# Substitutions in a minibinder against a bacterial transglutaminase-like protein

The target was a bacterial protein containing a transglutaminase-like domain, and the sequence used may cover only one domain of it.

Target sequence: MPWQRQMMLPYLLPPELPETQLRQLNDFAMSFGERNDSHLINSLVDINKKIHEDFSYVPGITFLEATAFDVFSMRKGVCQDFANLFICLCRLLNIPARYRLGHIYTGGNYENKLQSDASHAWAEVYLPFLGWRGFYPTNGCMVAQDHVRVAYGRNY

The binder was an 88-residue minibinder that faced the target with helices 1 and 4.

Starting sequence: SEAREFVLELLEEAKRELTKRDPRVASIFDELIEIVRRRSDVSDEVREEVLEAAREEARRAGVSASQRESIKSAVKYAFRQAQFIEAQ

Predicted complex (target, then binder):
């Protein structure tokens, strides 16, 4: 099958981290699989919601080399940080994931929640038979029509 | 079988890519590929045998924790994709 023969390995590689940090991230990732009976989509939706609900969006907190573990530890970040953490957790669950850069059109009616025209980052996850699907943990949503894709890569 | 050949293809690709980061990985994948070649199916029992061999070979070679996770991810992905082939 053509989609099964795509080179996915680059999107399966977890970040280079010390063993104790990888273990904690892996335990966190596996907890979503366990409570969702290893249901793939339910686990992804749950991770997306957990990051949105339990992590704080803090403009200006980003430093260039924050790792997925730094974000996990601090429970704070911006959209790039949350996308990278989401991607890390997906890869630890053996699900191909990649970083997506894009834009969100506000239309002037976003209810005071997002700055228009800024570049935003989210995750794309490769689902069997469905292809790449977008998850935006900053807002706890799946990618919709108001997201315009610009570029993708392994990580930020 | 078609599924078994697909696992072998994915393991060969993982070998090529991960060996670029650490040449010691090549012999680990050679062992994993040999296990798959000796089996007639891609059952969960075969997957667990391959994963156990991967853990043991990676420990013996002394590759990093991140490389051990990368090898595990490649194996799990390969068997999952083969199971989709068998399910159709």
């Amino acid at each position: 099958m053509p989609w099964q023969r795509q080179m996915m390995l680059p999107y399966l590689l977890p970040p280079e981290l010390p063993e104790t940090q990888l273990r904690q991230l892996n335990d966190f990732a596996m907890s979503f699989g366990e409570r969702n009976d290893s249901h793939l989509i339910n686990s992804l939706v749950d991770i997306n919601k957990k990051i949105h609900e339990d992590f704080s969006y803090v403009p200006g907190i980003t430093f260039l080399e924050a790792t997925a573990f730094d974000v996990f530890s601090m429970r704070k970040g911006v959209c790039q940080d949350f996308a990278n953490l989401f991607i890390c957790l997906c890869r630890l669950l053996n699900i191909p994931a990649r970083y997506r850069l894009g834009h969100i059109y506000t239309g002037g009616n976003y209810e005071n929640k997002l700055q228009s025209d800024a570049s935003h980052a989210w995750a794309e996850v490769y689902l069997p038979f469905l292809g790449w699907r977008g998850f935006y943990p900053t807002n706890g949503c799946m990618v919709a029509q108001d997201h315009v894709r610009v570029a993708y890569g392994r990580n930020y | 079988s078609e599924a078994r050949e697909f696992v072998l293809e994915l393991l060969e690709e993982a070998k090529r890519e991960l060996t670029k980061r650490d040449p010691r990985v090549a012999s680990i994948f050679d062992e994993l590929i040999e296990i798959v070649r000796r089996r007639s199916d891609v059952s969960d029992e075969v997957r667990e045998e391959v994963l156990e061999a991967a853990r043991e070979e990676a420990r013996r070679a002394g590759v990093s924790a991140s490389q051990r996770e990368s090898i595990k991810s490649a194996v799990k992905y390969a068997f999952r994709q083969a199971q989709f082939i068998e399910a159709q």

The target site comprised an N-terminal helical stretch (R5 to L12), the following loop (L13 to E16), helical residues such as E19, L22 and N26, and patches around N94 and P128.

All structures and binding effects here are a prediction model's estimates, not measurements. Each mutant was built from and compared with the best design so far, called the reference.

## S66R

S66R, in binder helix 4, was predicted to be deleterious. Serine had hydrogen-bonded to the backbone of target P15 and L17 and rested against E16. The mutant could not be placed reliably, so its contacts offered no explanation. The starting design remained the reference.

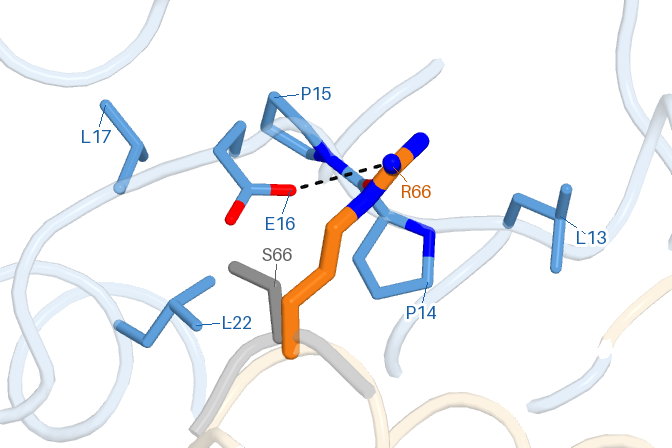
S66R near target P15, E16 and L17, with the old side chain gray, the new one orange and target residues blue. The close-ups each come from a single predicted structure, whose polar contacts are dashed; the text counts only contacts that most of the models share.

## L10F

With L10F in helix 1, predicted affinity increased greatly. Leucine had made no consistent contact with the target, whereas phenylalanine lay against target L9 and L12. The larger ring probably reached a hydrophobic surface that leucine left uncovered. This mutant became the reference.

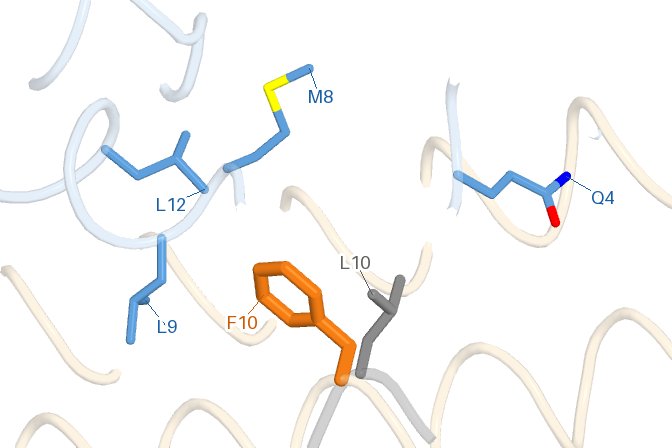
L10F beside target M8, L9 and L12.

## R21W and S73G

R21W with S73G was predicted to be neutral, and neither was kept. Tryptophan in helix 1 gave up the salt bridge to target E16, while glycine in helix 4 lost the hydrogen bond to target N94. Both polar contacts therefore seemed dispensable, although opposing effects could have cancelled.

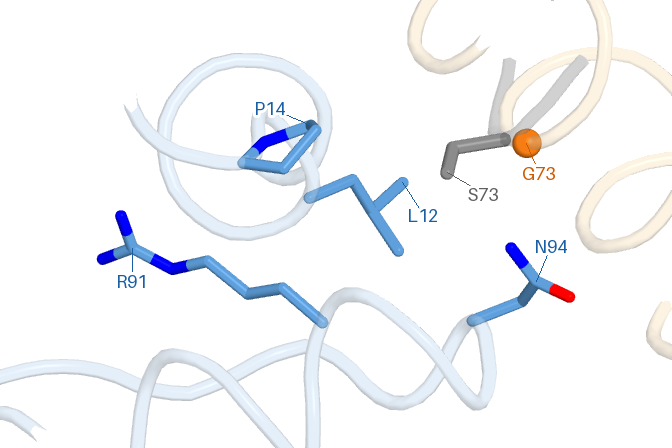
S73G near target L12, R91 and N94.

## S66R and K76M

Combining S66R with K76M in helix 4 gave a mutant predicted to bind more tightly. Arginine replaced serine's hydrogen bonds with one to the backbone of target P14, lay along P14 to E16, and formed a salt bridge with E16. Methionine leaned on target N94 as lysine had, but without a charge. Both were carried forward, although this pair could not show which mattered.

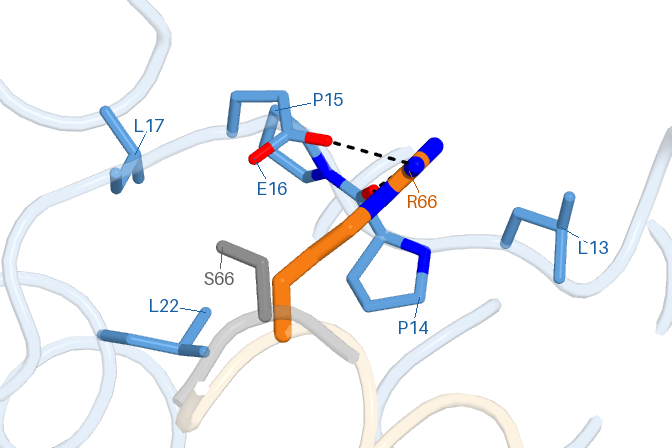
S66R along target P14, P15 and E16.

## E13D and R80L

Predicted affinity decreased sharply with E13D and R80L, which were discarded. The shorter aspartate in helix 1 lost glutamate's contact with target M7. Leucine in helix 4 could not reproduce arginine's hydrogen bond to the target N94 backbone. Binder F10 also lost target L12, and binder R21 its salt bridge, suggesting a wider loosening.

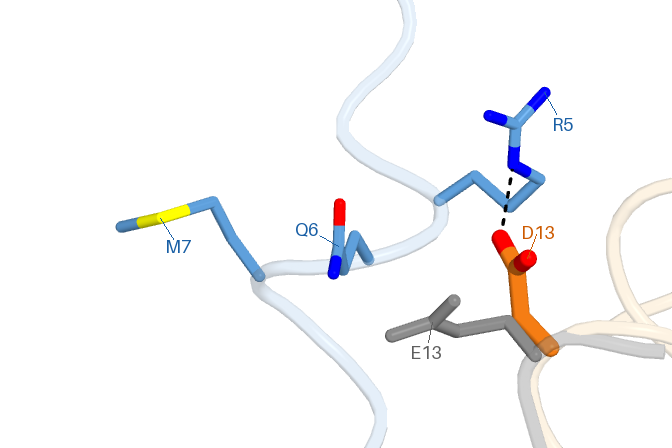
E13D near target R5, Q6 and M7.

## Y77W and R80T

The Y77W and R80T mutant underperformed in silico and was set aside. Tryptophan in helix 4 kept tyrosine's contacts with target M8, L12 and P96 and added Y126. Threonine, however, lost the bond to the target N94 backbone, making it the likelier culprit. Binder R21 and E69 also lost polar contacts.

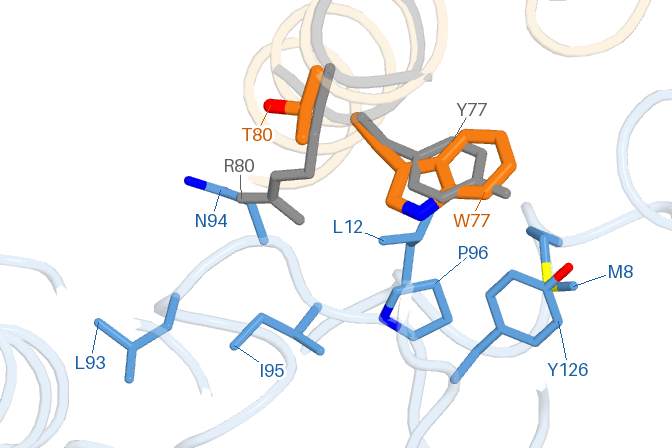
Y77W and R80T among target M8, L12, N94, P96 and Y126.

## A14V and F84L

A14V with F84L was predicted to be strongly damaging and was dropped. Valine in helix 1 still touched target L9, and leucine in helix 4 still met target P128 and F129. Yet binder F10 lost both target leucines. A branched side chain one turn from F10 may have pushed the helix away, though losing the ring at 84 could also have mattered.

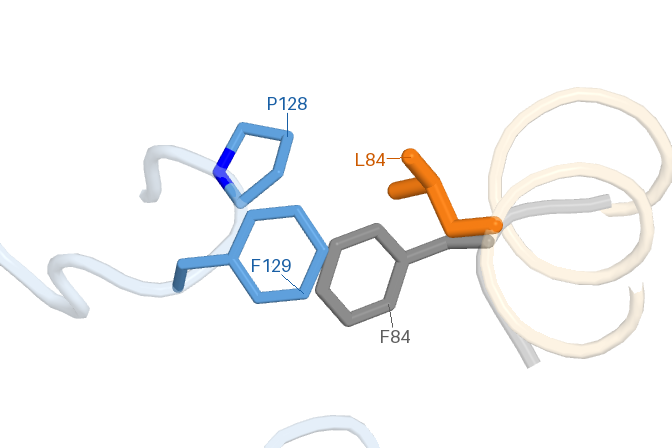
F84L beside target P128 and F129.

## A65G

The A65G mutant was predicted to bind more weakly, so alanine stayed in helix 4. Its methyl group had rested on target E19, which glycine only grazed. Binder F10 lost target L12, and binder E69 its hydrogen bond to target N26. Glycine's flexibility may have unsettled the helix.

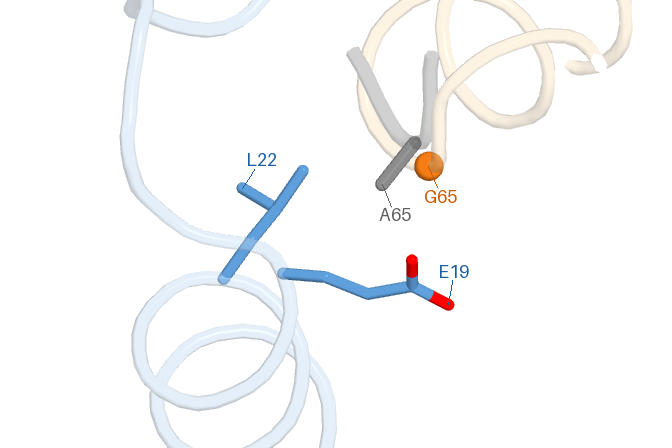
A65G near target E19 and L22.

## A14Y and A74L

A14Y with A74L underperformed badly in silico and was rejected. Tyrosine left target L9 for M7 and the M8 backbone, while leucine in helix 4 pressed against L9. The binder shifted, and its F10 lost target L9 and L12. The two larger side chains probably crowded a space that suited alanines.

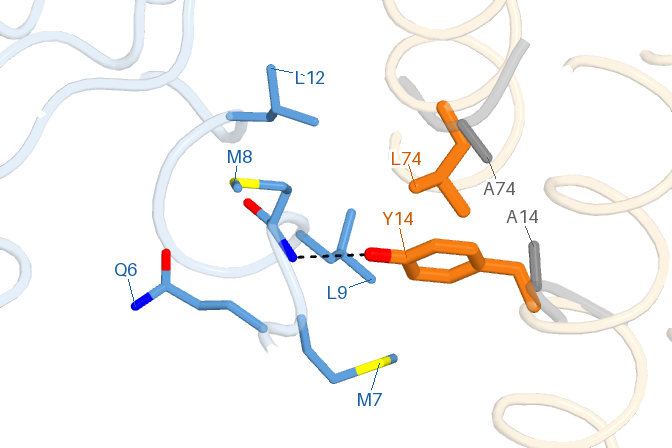
A14Y and A74L near target M7, M8 and L9, with the old binder overlaid on the new pose.

## R80Q

R80Q alone decreased predicted affinity, and arginine was retained. Glutamine, though polar, merely brushed target N94 and lost the backbone hydrogen bond. Binder F10 again lost both target leucines. Arginine's reach and guanidinium group apparently helped seat the binder, consistent with the earlier leucine and threonine mutants.

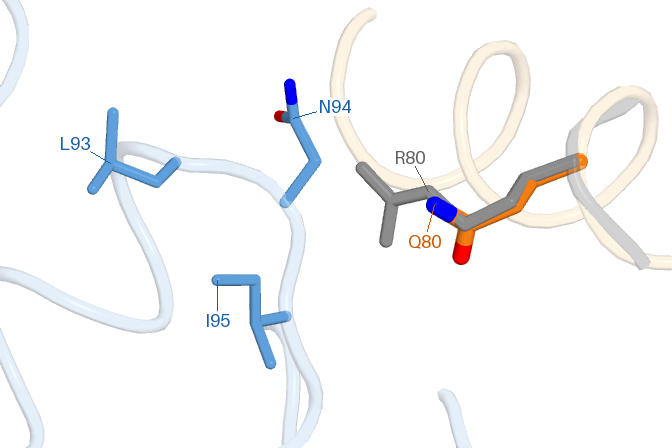
R80Q beside target L93, N94 and I95.

## R66S

The reversion R66S was predicted to be neutral, so the reference kept arginine. Serine gave up the salt bridge with target E16 but recovered its bonds to the P15 and L17 backbone. Either arrangement seemed adequate here, pointing to K76M as the source of the earlier gain, perhaps because an uncharged side chain is cheaper to bury.

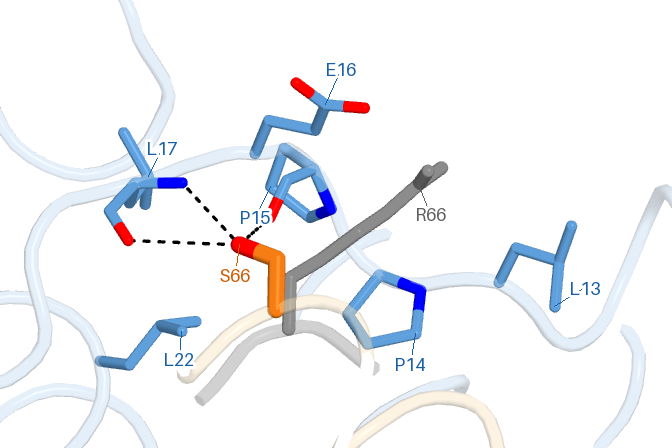
R66S near target P15, E16 and L17.

## E2Y and K72E

The mutant carrying E2Y and K72E was predicted to bind far more weakly and was abandoned. Tyrosine in helix 1 gained a contact with target M1. Lysine in helix 4 had skimmed target N26, M30, L92 and N94, whereas glutamate made no lasting contact. Binder E69 lost target N26 and L92, possibly because the new negative charge one turn away repelled it.

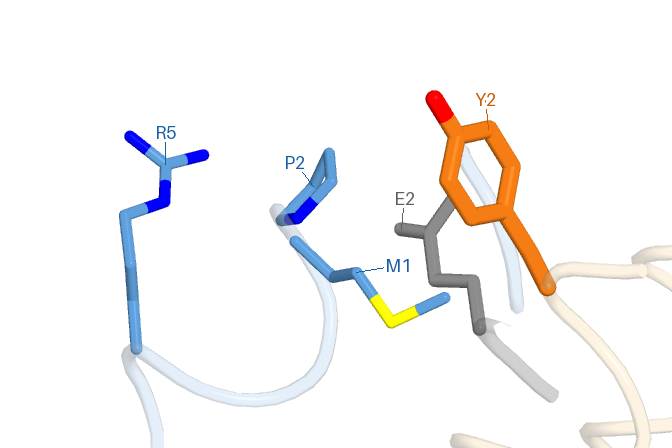
E2Y near target M1, P2 and R5.

## S73A and Q81E

S73A with Q81E, both in helix 4, was predicted to be beneficial and became the reference. Alanine traded serine's hydrogen bonds to target N94 and the R91 backbone for simple packing against N94. Glutamate, like glutamine, stayed at the margin near target P128. Alanine's helix preference may have helped, but the contacts did not explain the gain.

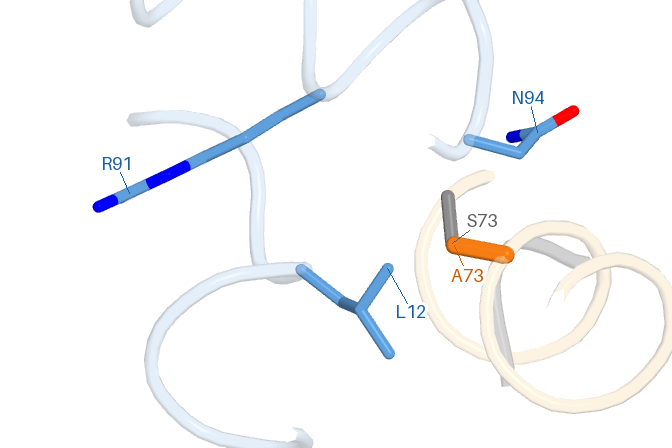
S73A among target L12, R91 and N94.

## R80L and E81Y

R80L with E81Y lowered predicted affinity, leaving the reference unchanged. Tyrosine settled against target P128, but leucine again forfeited the bond to the target N94 backbone, and binder A73 lost N94 too. The added aromatic contact apparently could not replace that anchor.

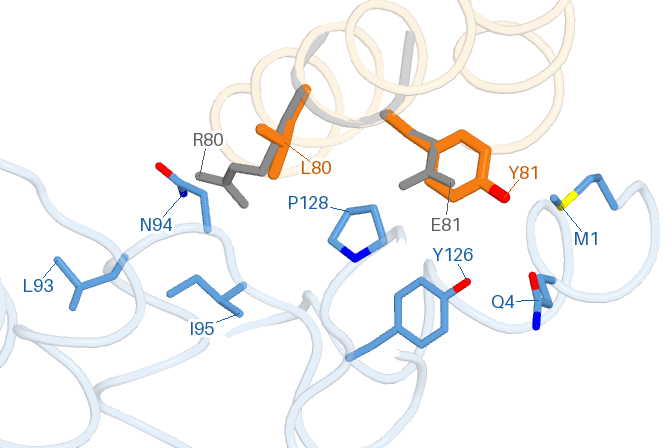
R80L and E81Y near target N94, Y126 and P128.

## F29L and E69L

The F29L and E69L mutant outperformed the reference in silico and replaced it. Position 29, in helix 2, had no regular target contact before or after. In helix 4, leucine exchanged glutamate's contacts with target N26 and L92 for hydrophobic packing against L22, and binder A73 gained target L12. E69L was the more plausible contributor, though it was not tested alone.

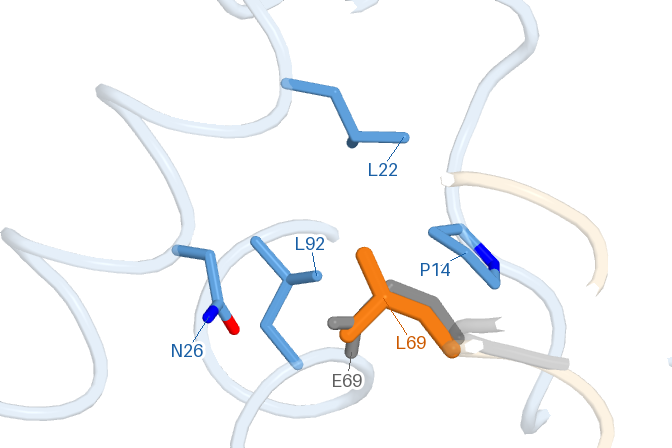
E69L among target L22, N26 and L92.

## E13N and Y77H

E13N with Y77H was predicted to be tolerated but brought no gain, and was not adopted. Asparagine, like glutamate, only grazed target Q6 and L9. Histidine lost tyrosine's contacts with target R5, including a backbone hydrogen bond, but kept M8, L12 and P96 and added Y126. A smaller ring seemed sufficient for this patch.

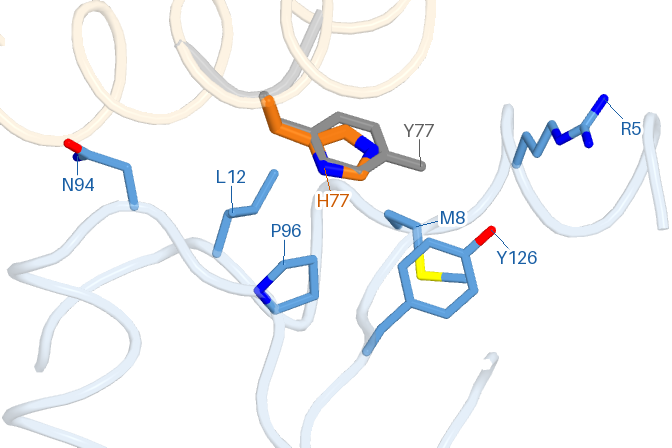
Y77H among target R5, M8, L12, P96 and Y126.

## R21K and V75I

Predicted affinity was essentially unchanged by R21K and V75I, and neither was kept. Lysine preserved the salt bridge with target E16, while position 75 in helix 4 remained out of steady contact. Both substitutions conserved the existing chemistry.

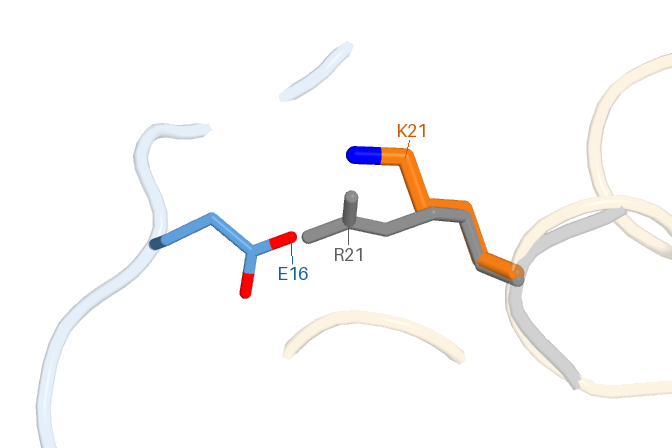
R21K beside target E16.

## The final design

The best design carried L10F, F29L, S66R, E69L, S73A, K76M and Q81E. It was predicted to bind far more tightly than the starting design, with a confidently modelled interface in which binder E81 formed a salt bridge with target R5.

Final sequence: SEAREFVLEFLEEAKRELTKRDPRVASILDELIEIVRRRSDVSDEVREEVLEAAREEARRAGVSARQRLSIKAAVMYAFREAQFIEAQ

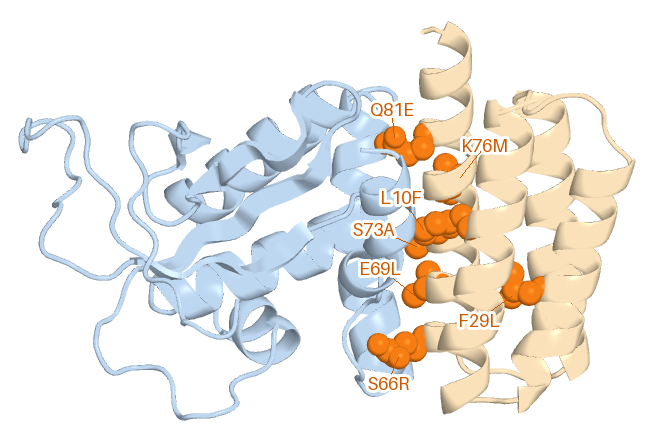
The final complex, with the target pale blue, the binder pale orange and side chains differing from the start as orange spheres.

## What this target wants from a binder

The predictions favored two main anchors: phenylalanine at binder position 10 against target L9 and L12, and arginine at 80 bonded to the target N94 backbone. Many of the mutants predicted to bind more weakly had lost one or both. Binder position 77 covered target M8, L12 and P96 with a ring, either tyrosine or histidine, while F84 met target P128 and F129.

Along binder helix 4, the predictions favored nonpolar side chains: alanine at 65, methionine at 76 and, on evidence from paired substitutions, leucine at 69 and alanine at 73. Individual salt bridges to target E16, from binder positions 21 or 66, appeared optional.

The predictions argued against replacing binder R80 or putting glycine at 65. With less certainty, because these came in pairs, they also disfavored larger side chains at binder positions 14 and 74, leucine at 84 and a negative charge at 72.